User: What surface of the target, a MaoC family dehydratase from Haloarculaceae, does this nanobody cover?

Target: MESTGLDDNRINVGDRVTFSKTVSERDVKRFATASGDTNRLHLDEEYASQTRFGRRIVHGTLVCGLISAALARLPGVTIYLSQDLSFLKPAEVDDRLTAVCEVATDLGRNKYQLTTDVLDEDGDRLIEGQAAVLIDETPESGRVMVETLADS

Starting nanobody: QVQLVESGGGLVQAGGSLRLSCAASGNISDIGLWGWYRQTPGSQRELVATIFRSKYKDAGNTNYVDSVKGRFTISGDNAKNTVYLQMSSLKPEDTAVYYCNLINVYDGDPYDDEYWGQGTQVTVSS

The two are predicted to dock like this:
């Protein structure tokens, strides 16, 4: 039994979206430049080796970016309204991390609450949290104007 | 492309146990998510349990819907590309078709592939 495009565009409790990325040294350097967070803990291996972590660690906020990427995969235009989260375990440079977001509550008016976890390759949780989003309809394009407008 | 085949369903008296299995074949990613869903006629599928799948470790992050916590256990076996749902203390309200779900997750790629099994009936008599 195949779903229609309307059913496939619907967001239901229990729906999941994911995004996985190996966070490279290049990513960390680019994020440091973009964000202004140039703390040596993230950039200087010798310095980091002398800290409690023993190694460079990825910016916590860079890791959170994977949640945003996963949420953007919800059907429609995802507008990020709020985020609560806790950092449970640091990520090291070159770790592969996976954001897993699950729709927990339909808040009405195209708003949803999701659980937002970030896991390492072993499935250990680095971040736990919850987000609220608003989902707007996808903007129409020229190629869509002819047929899809008649259906909306 | 991935195929999922569920087994282990059947008729059981309340208080009994069943173990569902779901074997995957085809191109299985290194990282993914297993899920068990259930559905009764006229209702939407309900998420029952999930487990993070990693080729590097069989144990993973698990989540359960409240109504089954303490009674159901999801687990994986990477060597067999198989996920299990151990169901204990079964109740008549657990009667449903149970579906296996697998999400293949790819590094850096916005596309994930999602696969569903054909379902297996679980019937719990009072």
């Amino acid at each position: 039994m195949e779903s229609t495009g309307l059913d496939d565009n619907r967001i239901n409790v229990g729906d999941r979206v994911t995004f996985s990325k190996t966070v490279s040294e290049r990513d960390v350097k680019r994020f440091a430049t973009a964000s202004g967070d140039t703390n040596r803990l993230h950039l200087d291996e010798e310095y980091a080796s002398q800290t409690r972590f023993g190694r460079r660690i990825v910016h916590g906020t860079l890791v959170c970016g994977l949640i945003s990427a996963a949420l953007a995969r919800l059907p429609g235009v995802t507008i990020y309204l709020s985020q609560d989260l806790s950092f449970l375990k640091p990520a090291e440079v070159d770790d592969r991390l996976t954001a897993v977001c699950e729709v927990a509550t339909d808040l009405g008016r195209n708003k949803y609450q999701l659980t937002t976890d970030v896991l390492d390759e072993d499935g250990d949780r680095l971040i736990e949290g919850q987000a609220a989003v608003l989902i707007d309809e996808t903007p129409e394009s020229g190629r869509v104007m002819v047929e899809t407008l008649a259906d909306s | 492309q991935v195929q999922l085949v569920e087994s282990g369903g059947g008729l059981v008296q309340a208080g009994g146990s069943l173990r569902l299995s779901c074997a995957a074949s085809g191109n299985i990613s290194d990282i993914g998510l297993w899920g068990w869903y259930r559905q009764t006629p006229g209702s939407q599928r309900e998420l029952v349990a999930t487990i993070f799948r990693s080729k590097y470790k069989d144990a993973g992050n698990t989540n359960y819907v409240d109504s089954v916590k303490g009674r159901f256990t999801i687990s994986g076996d990477n060597a067999k590309n198989t996920v299990y749902l151990q169901m204990s203390s079964l109740k008549p309200e657990d009667t449903a078709v149970y579906y296996c779900n697998l999400i293949n997750v790819y590094d850096g790629d916005p596309y994930d592939d999602e696969y569903w099994g054909q379902g297996t009936q679980v019937t719990v008599s009072s």

Advisor: It lies across the target's strands around R16 to T22 and R96 to E102, reaching the E121 loop and R73 on a helix. All structures and effects of mutations here are computed predictions, not measurements. Numbering is sequential along each chain, with no antibody scheme. The template, the best design so far, begins as your nanobody.

User: What do binder mutations D107->T and G108->Y do? In CDR3, D107 contacts target K21, T22 and R96, while G108 pairs backbones with target S20.

Advisor: Computed binding goes down sharply, and no reliable pose emerges. Lost charge or crowding at the backbone pairing could be responsible.

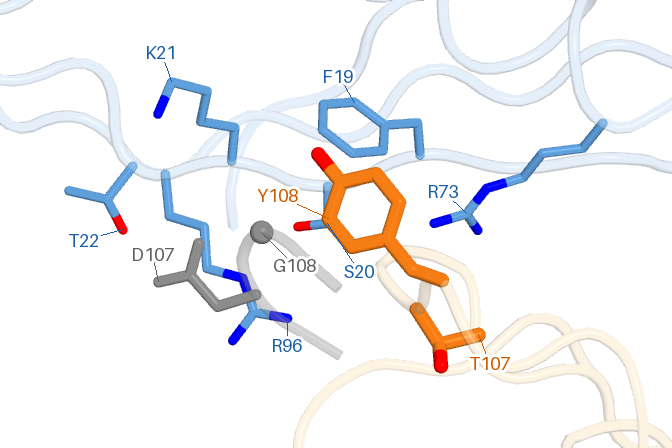
D107->T and G108->Y overlaid on the template pose near target S20, T22 and R96, with old side chains gray, new ones orange and target residues blue. In every panel, a dashed line is a polar contact in that particular model; some don't hold up in repeat predictions, and the text doesn't count them.

User: And I31->F with P110->S? I31 in CDR1 rests against target R96 and E121; P110's backbone hydrogen-bonds to target R73.

Advisor: The pair is predicted to weaken binding greatly, leaving the placement uncertain. The ring may be too bulky, or CDR3 may need proline's rigidity.

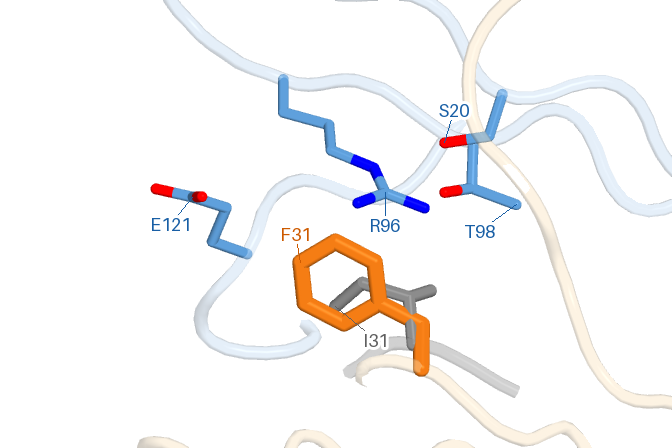
I31->F beside target R96 and E121.

User: What about I31->S, L33->A and N101->E? Besides I31's contacts, L33 touches target V100, and N101 hydrogen-bonds to target R16.

Advisor: A large predicted loss, with no dependable binding mode. Shrinking two hydrophobic side chains plausibly removes packing, though N101->E may contribute.

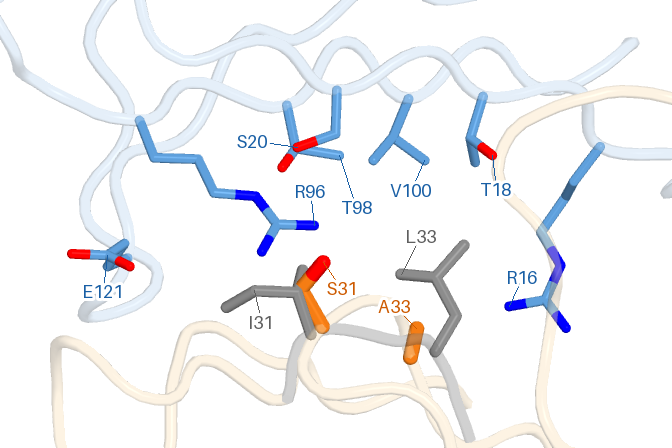
I31->S and L33->A on the template pose, near target R96, V100 and E121.

User: V105->I and E114->Y, both in CDR3? V105's backbone bonds to target R96; E114 has no lasting partner.

Advisor: Computed binding goes up, and both enter the template. I105 keeps the bond and adds packing on target T18, S20 and T98. Y114 lies against target T4 and G5 and hydrogen-bonds to R16's backbone. Either could help by covering more surface.

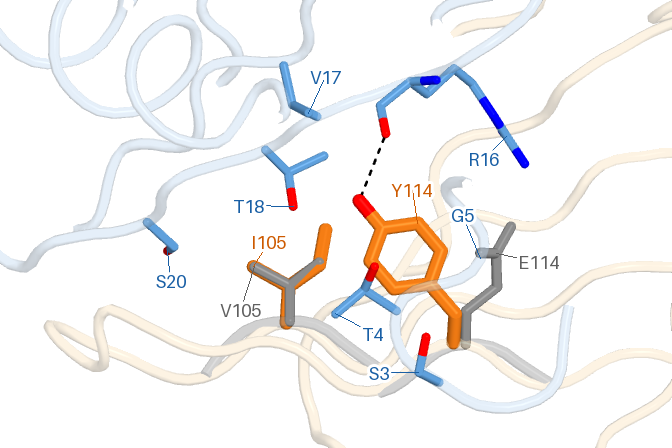
V105->I and E114->Y near target T4, G5, R16, T18 and S20.

User: How about G35->Y, I105->Q and D107->Y? G35 grazes target R16, I105 packs on the target's strands, and D107 hydrogen-bonds to target T22.

Advisor: This mutant is expected to reduce affinity severely, and its pose is unresolved. Two added rings and a polar replacement for isoleucine offer several possible causes.

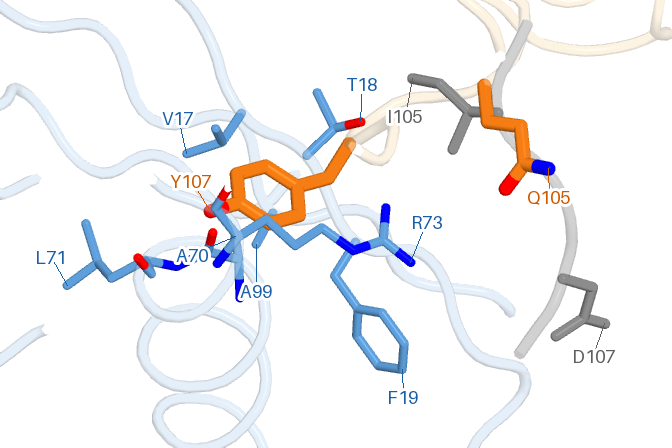
I105->Q and D107->Y on the template pose, with target T18, F19 and R73.

User: Y56->R with Y114->R? Y56 in CDR2 leans on target E121; Y114 contacts target T4, G5 and R16.

Advisor: Predicted binding is about level, so the template stays. R56 forms salt bridges with target E121 and D122, while R114 keeps the backbone bond but loses the packing. The effects may cancel.

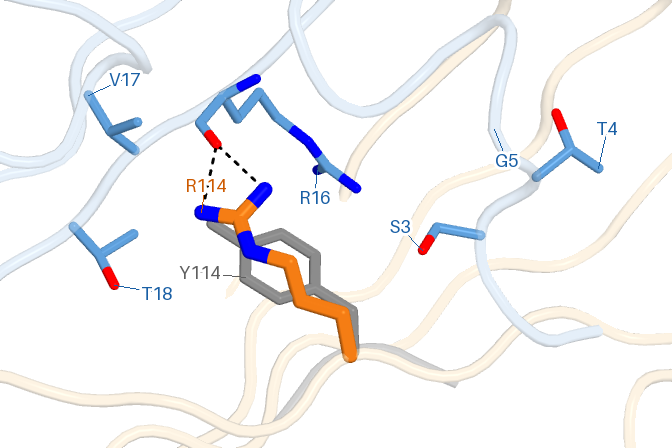
Y114->R near target T4, G5 and R16.

User: What of F52->I, Y106->F and D107->G? F52 sits against target T98, L119 and G123, Y106 brushes target S20 and R96, and D107 holds target T22.

Advisor: Computed binding falls steeply, with no trustworthy pose. Removing F52's ring or D107's side chain seems likelier to matter than losing Y106's hydroxyl.

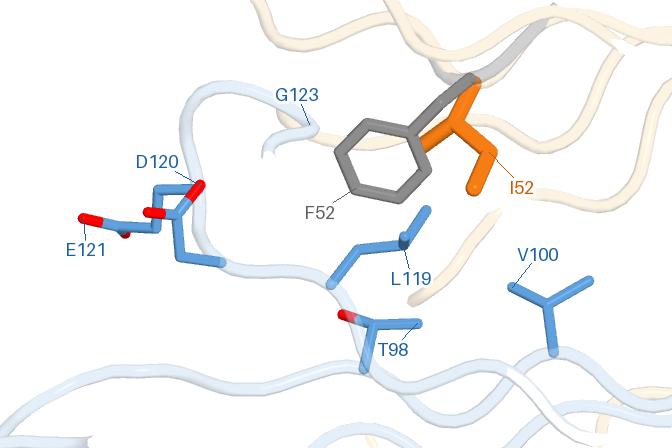
F52->I on the template pose, facing target T98, L119 and G123.

User: L33->F and G35->S? In this template, L33 packs against target R16, which G35 only skims.

Advisor: Together they are predicted to weaken binding markedly, and the nanobody finds no clear placement. There may be little spare room beside target R16.

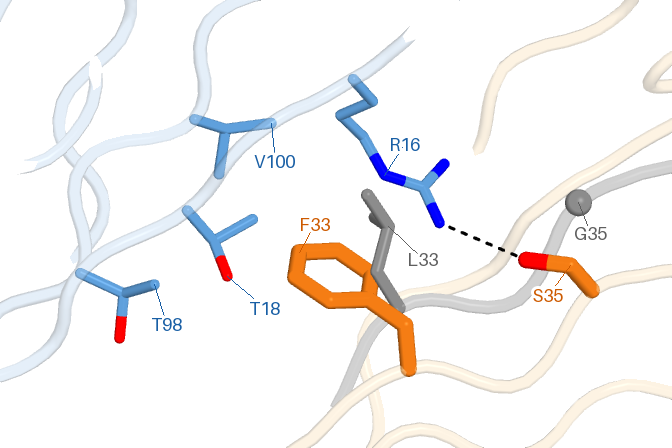
L33->F and G35->S near target R16 and V100.

User: And S54->F, N101->D and Y106->R? S54 hydrogen-bonds to target E121's backbone, N101 bonds to target R16, and Y106 is peripheral.

Advisor: The predicted loss is large. F54 trades its hydrogen bond for packing, and binder I31 and Y56 lose touch with target E121. I105's bond to target R96 also goes. New salt bridges, including D101 to target R16, apparently cannot compensate.

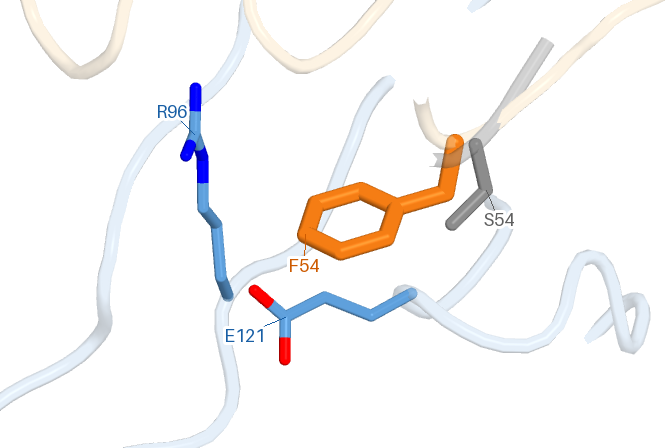
S54->F beside target E121 and R96.

User: What does Y56->R do alone, replacing the tyrosine against target E121?

Advisor: It is expected to enhance affinity, and joins the template. Arginine keeps the packing and forms salt bridges with target E121 and D122, a charge match for this acidic loop. That suggests Y114->R offset its benefit earlier.

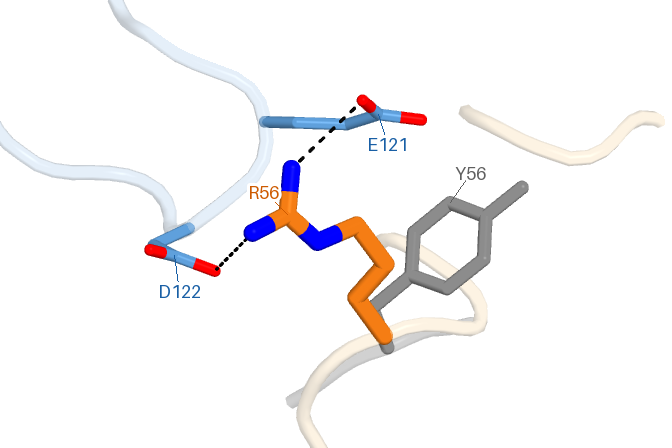
Y56->R with target E121 and D122.

User: I31->E and W34->E? I31 touches target R96 and E121; W34's backbone bonds to target R16.

Advisor: Computed binding drops heavily, without a credible pose. E31 might be repelled by target E121, and tryptophan probably supports the nanobody's own fold.

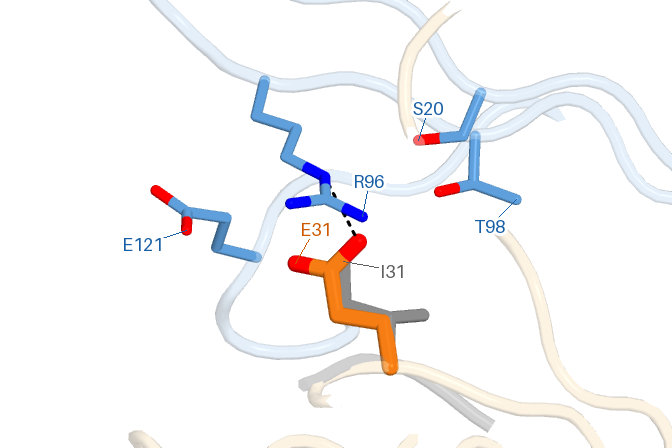
I31->E near target R96 and E121.

User: How do N101->Y, Y111->V and D112->E fare? N101 bonds to target R16, and Y111 grazes target R73 and V146. D112 hydrogen-bonds to target T18 and forms a salt bridge with R73.

Advisor: They are expected to reduce affinity substantially. Y101 still bonds to target R16, but binder I103 loses its packing there. E112 keeps the salt bridge and drops the T18 bond, perhaps because it is too long. No single mutation can be blamed.

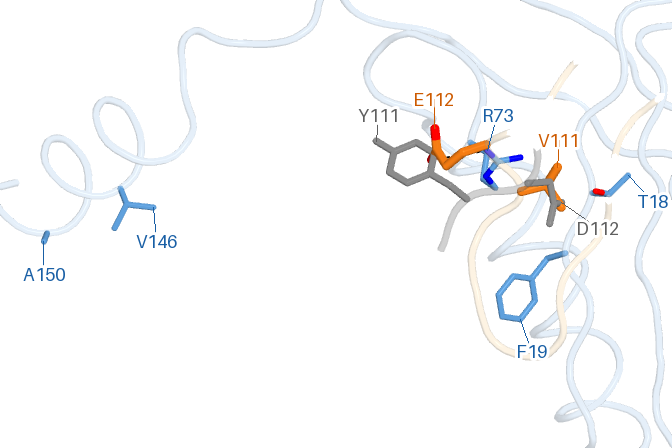
D112->E and Y111->V near target T18, R73 and V146.

User: I103->W by itself? I103 lies against target R16.

Advisor: It brings a large predicted loss. Tryptophan reaches target V17 as well, but binder Y114 loses its contact with target G5 and its bond to R16. The bulky ring probably displaces that tyrosine.

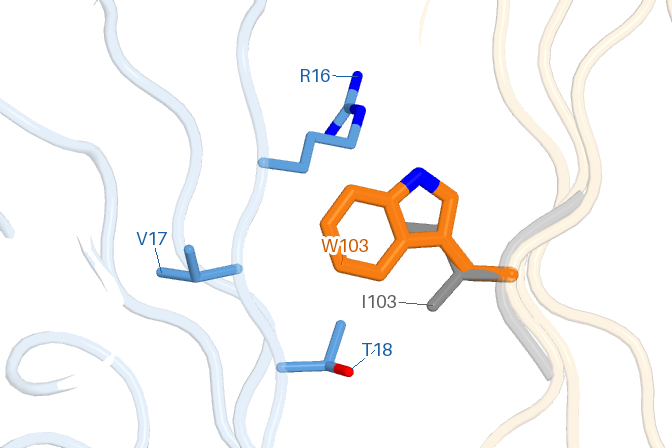
I103->W over target R16, V17 and T18.

User: F52->M, I105->F and G108->S? F52 and I105 both touch target T98, and G108 pairs with target S20.

Advisor: Computed binding goes far down, and the pose is indeterminate. Altered packing or the loss of glycine's backbone freedom could explain it.

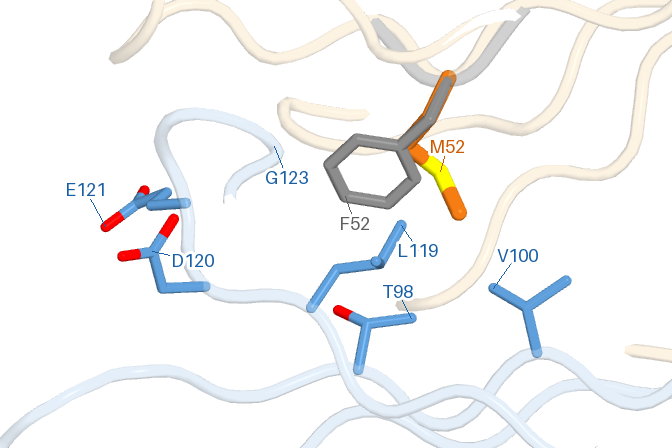
F52->M on the template pose, near target T98, L119 and G123.

User: And just I105->F, where isoleucine covers target T18, S20 and T98?

Advisor: Even alone, it is predicted to weaken binding greatly. Phenylalanine keeps those contacts, but binder F52 loses target T98, and binder D109 loses its bond to target R73. The ring seems to push its neighbors aside.

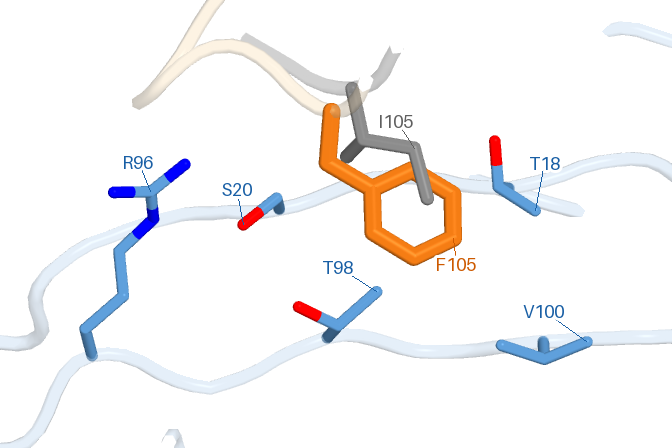
I105->F against target T18, S20 and T98.

User: G35->K with D107->Y? G35 is close to target R16; D107 meets target K21, T22 and R96.

Advisor: Expected affinity falls sharply, with no settled pose. Lysine would bring bulk and positive charge near an arginine, while tyrosine removes an acid from between two basic residues.

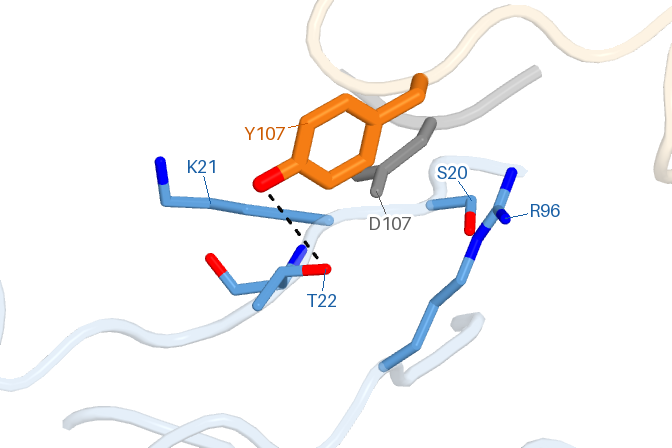
D107->Y near target K21, T22 and R96.

User: What about R53->T, D107->E and Y111->E? R53 has no stable target contact, D107 bonds to target T22, and Y111 lightly touches target R73 and V146.

Advisor: This is a predicted gain, and all three pass into the template. E107 keeps the hydrogen bonds and adds packing on target T22. Binder G108 gains a backbone bond to target R73, though I105 leaves target S20. T53 stays clear of the target, and E111 only grazes R73. More negative charge may suit this basic patch, but the credit is shared.

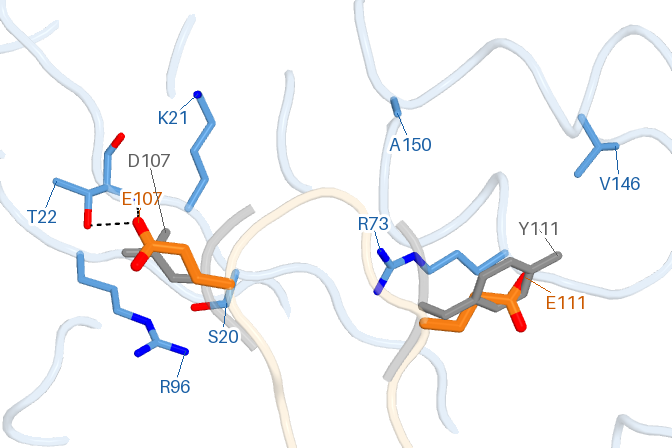
D107->E and Y111->E near target K21, T22, R73 and R96.

User: Y106->G and Y114->E? Y106 skims target S20 and R96; Y114 now packs on target L6 and bonds to R16's backbone.

Advisor: Computed binding goes down a long way. E114 has no lasting contact, and the backbone bonds from binder I105 and D109 disappear. Glycine may loosen CDR3 while the loss of Y114 removes an anchor.

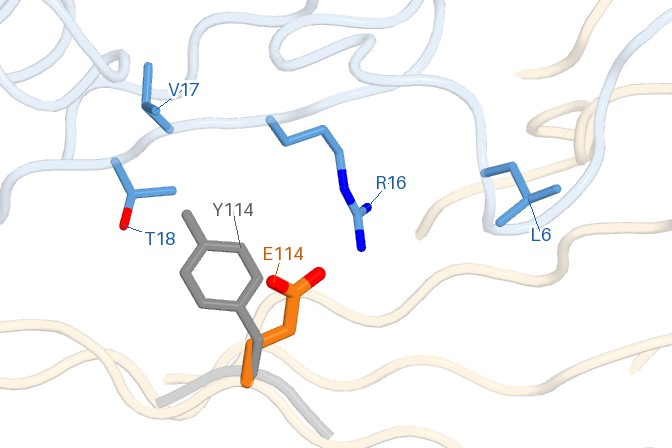
Y114->E near target L6 and R16.

User: Which design comes out best overall?

Advisor: The template carrying R53->T, Y56->R, V105->I, D107->E, Y111->E and E114->Y. It has a confidently modelled interface and a large predicted gain over the start.

Final nanobody: QVQLVESGGGLVQAGGSLRLSCAASGNISDIGLWGWYRQTPGSQRELVATIFTSKRKDAGNTNYVDSVKGRFTISGDNAKNTVYLQMSSLKPEDTAVYYCNLINIYEGDPEDDYYWGQGTQVTVSS

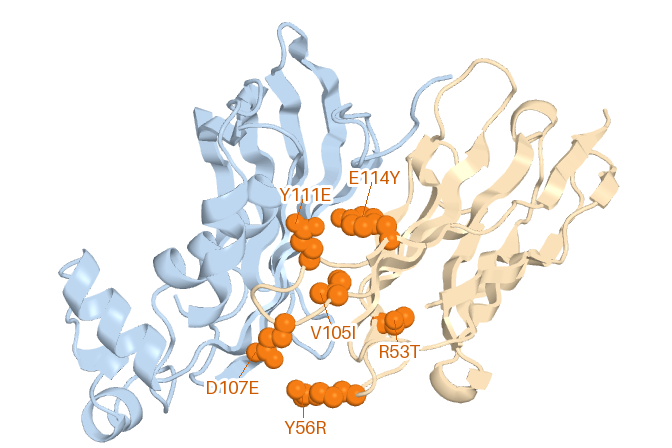
The final complex, with target pale blue, binder pale orange and side chains that differ from the start as orange spheres.

User: So what does this target want from a binder?

Advisor: The predictions favor charges matched to each patch: arginine at binder 56 for target E121 and D122, and an acid at binder 107 between target K21 and R96. Binder D112 links target T18 and R73, while the backbone of 108 to 110 bonds to target S20 and R73.

Over the strands, they favor isoleucine at binder 103 and 105, with tyrosine at 114 alongside. Binder I31, L33, G35, F52, N101 and G108 look worth keeping, though they are only changed in combinations.

Avoid large rings at binder 103 and 105, and probably bulk at 35 or a charge at 114. A new contact is a poor trade when the model shows it disrupting the hydrogen bonds around it.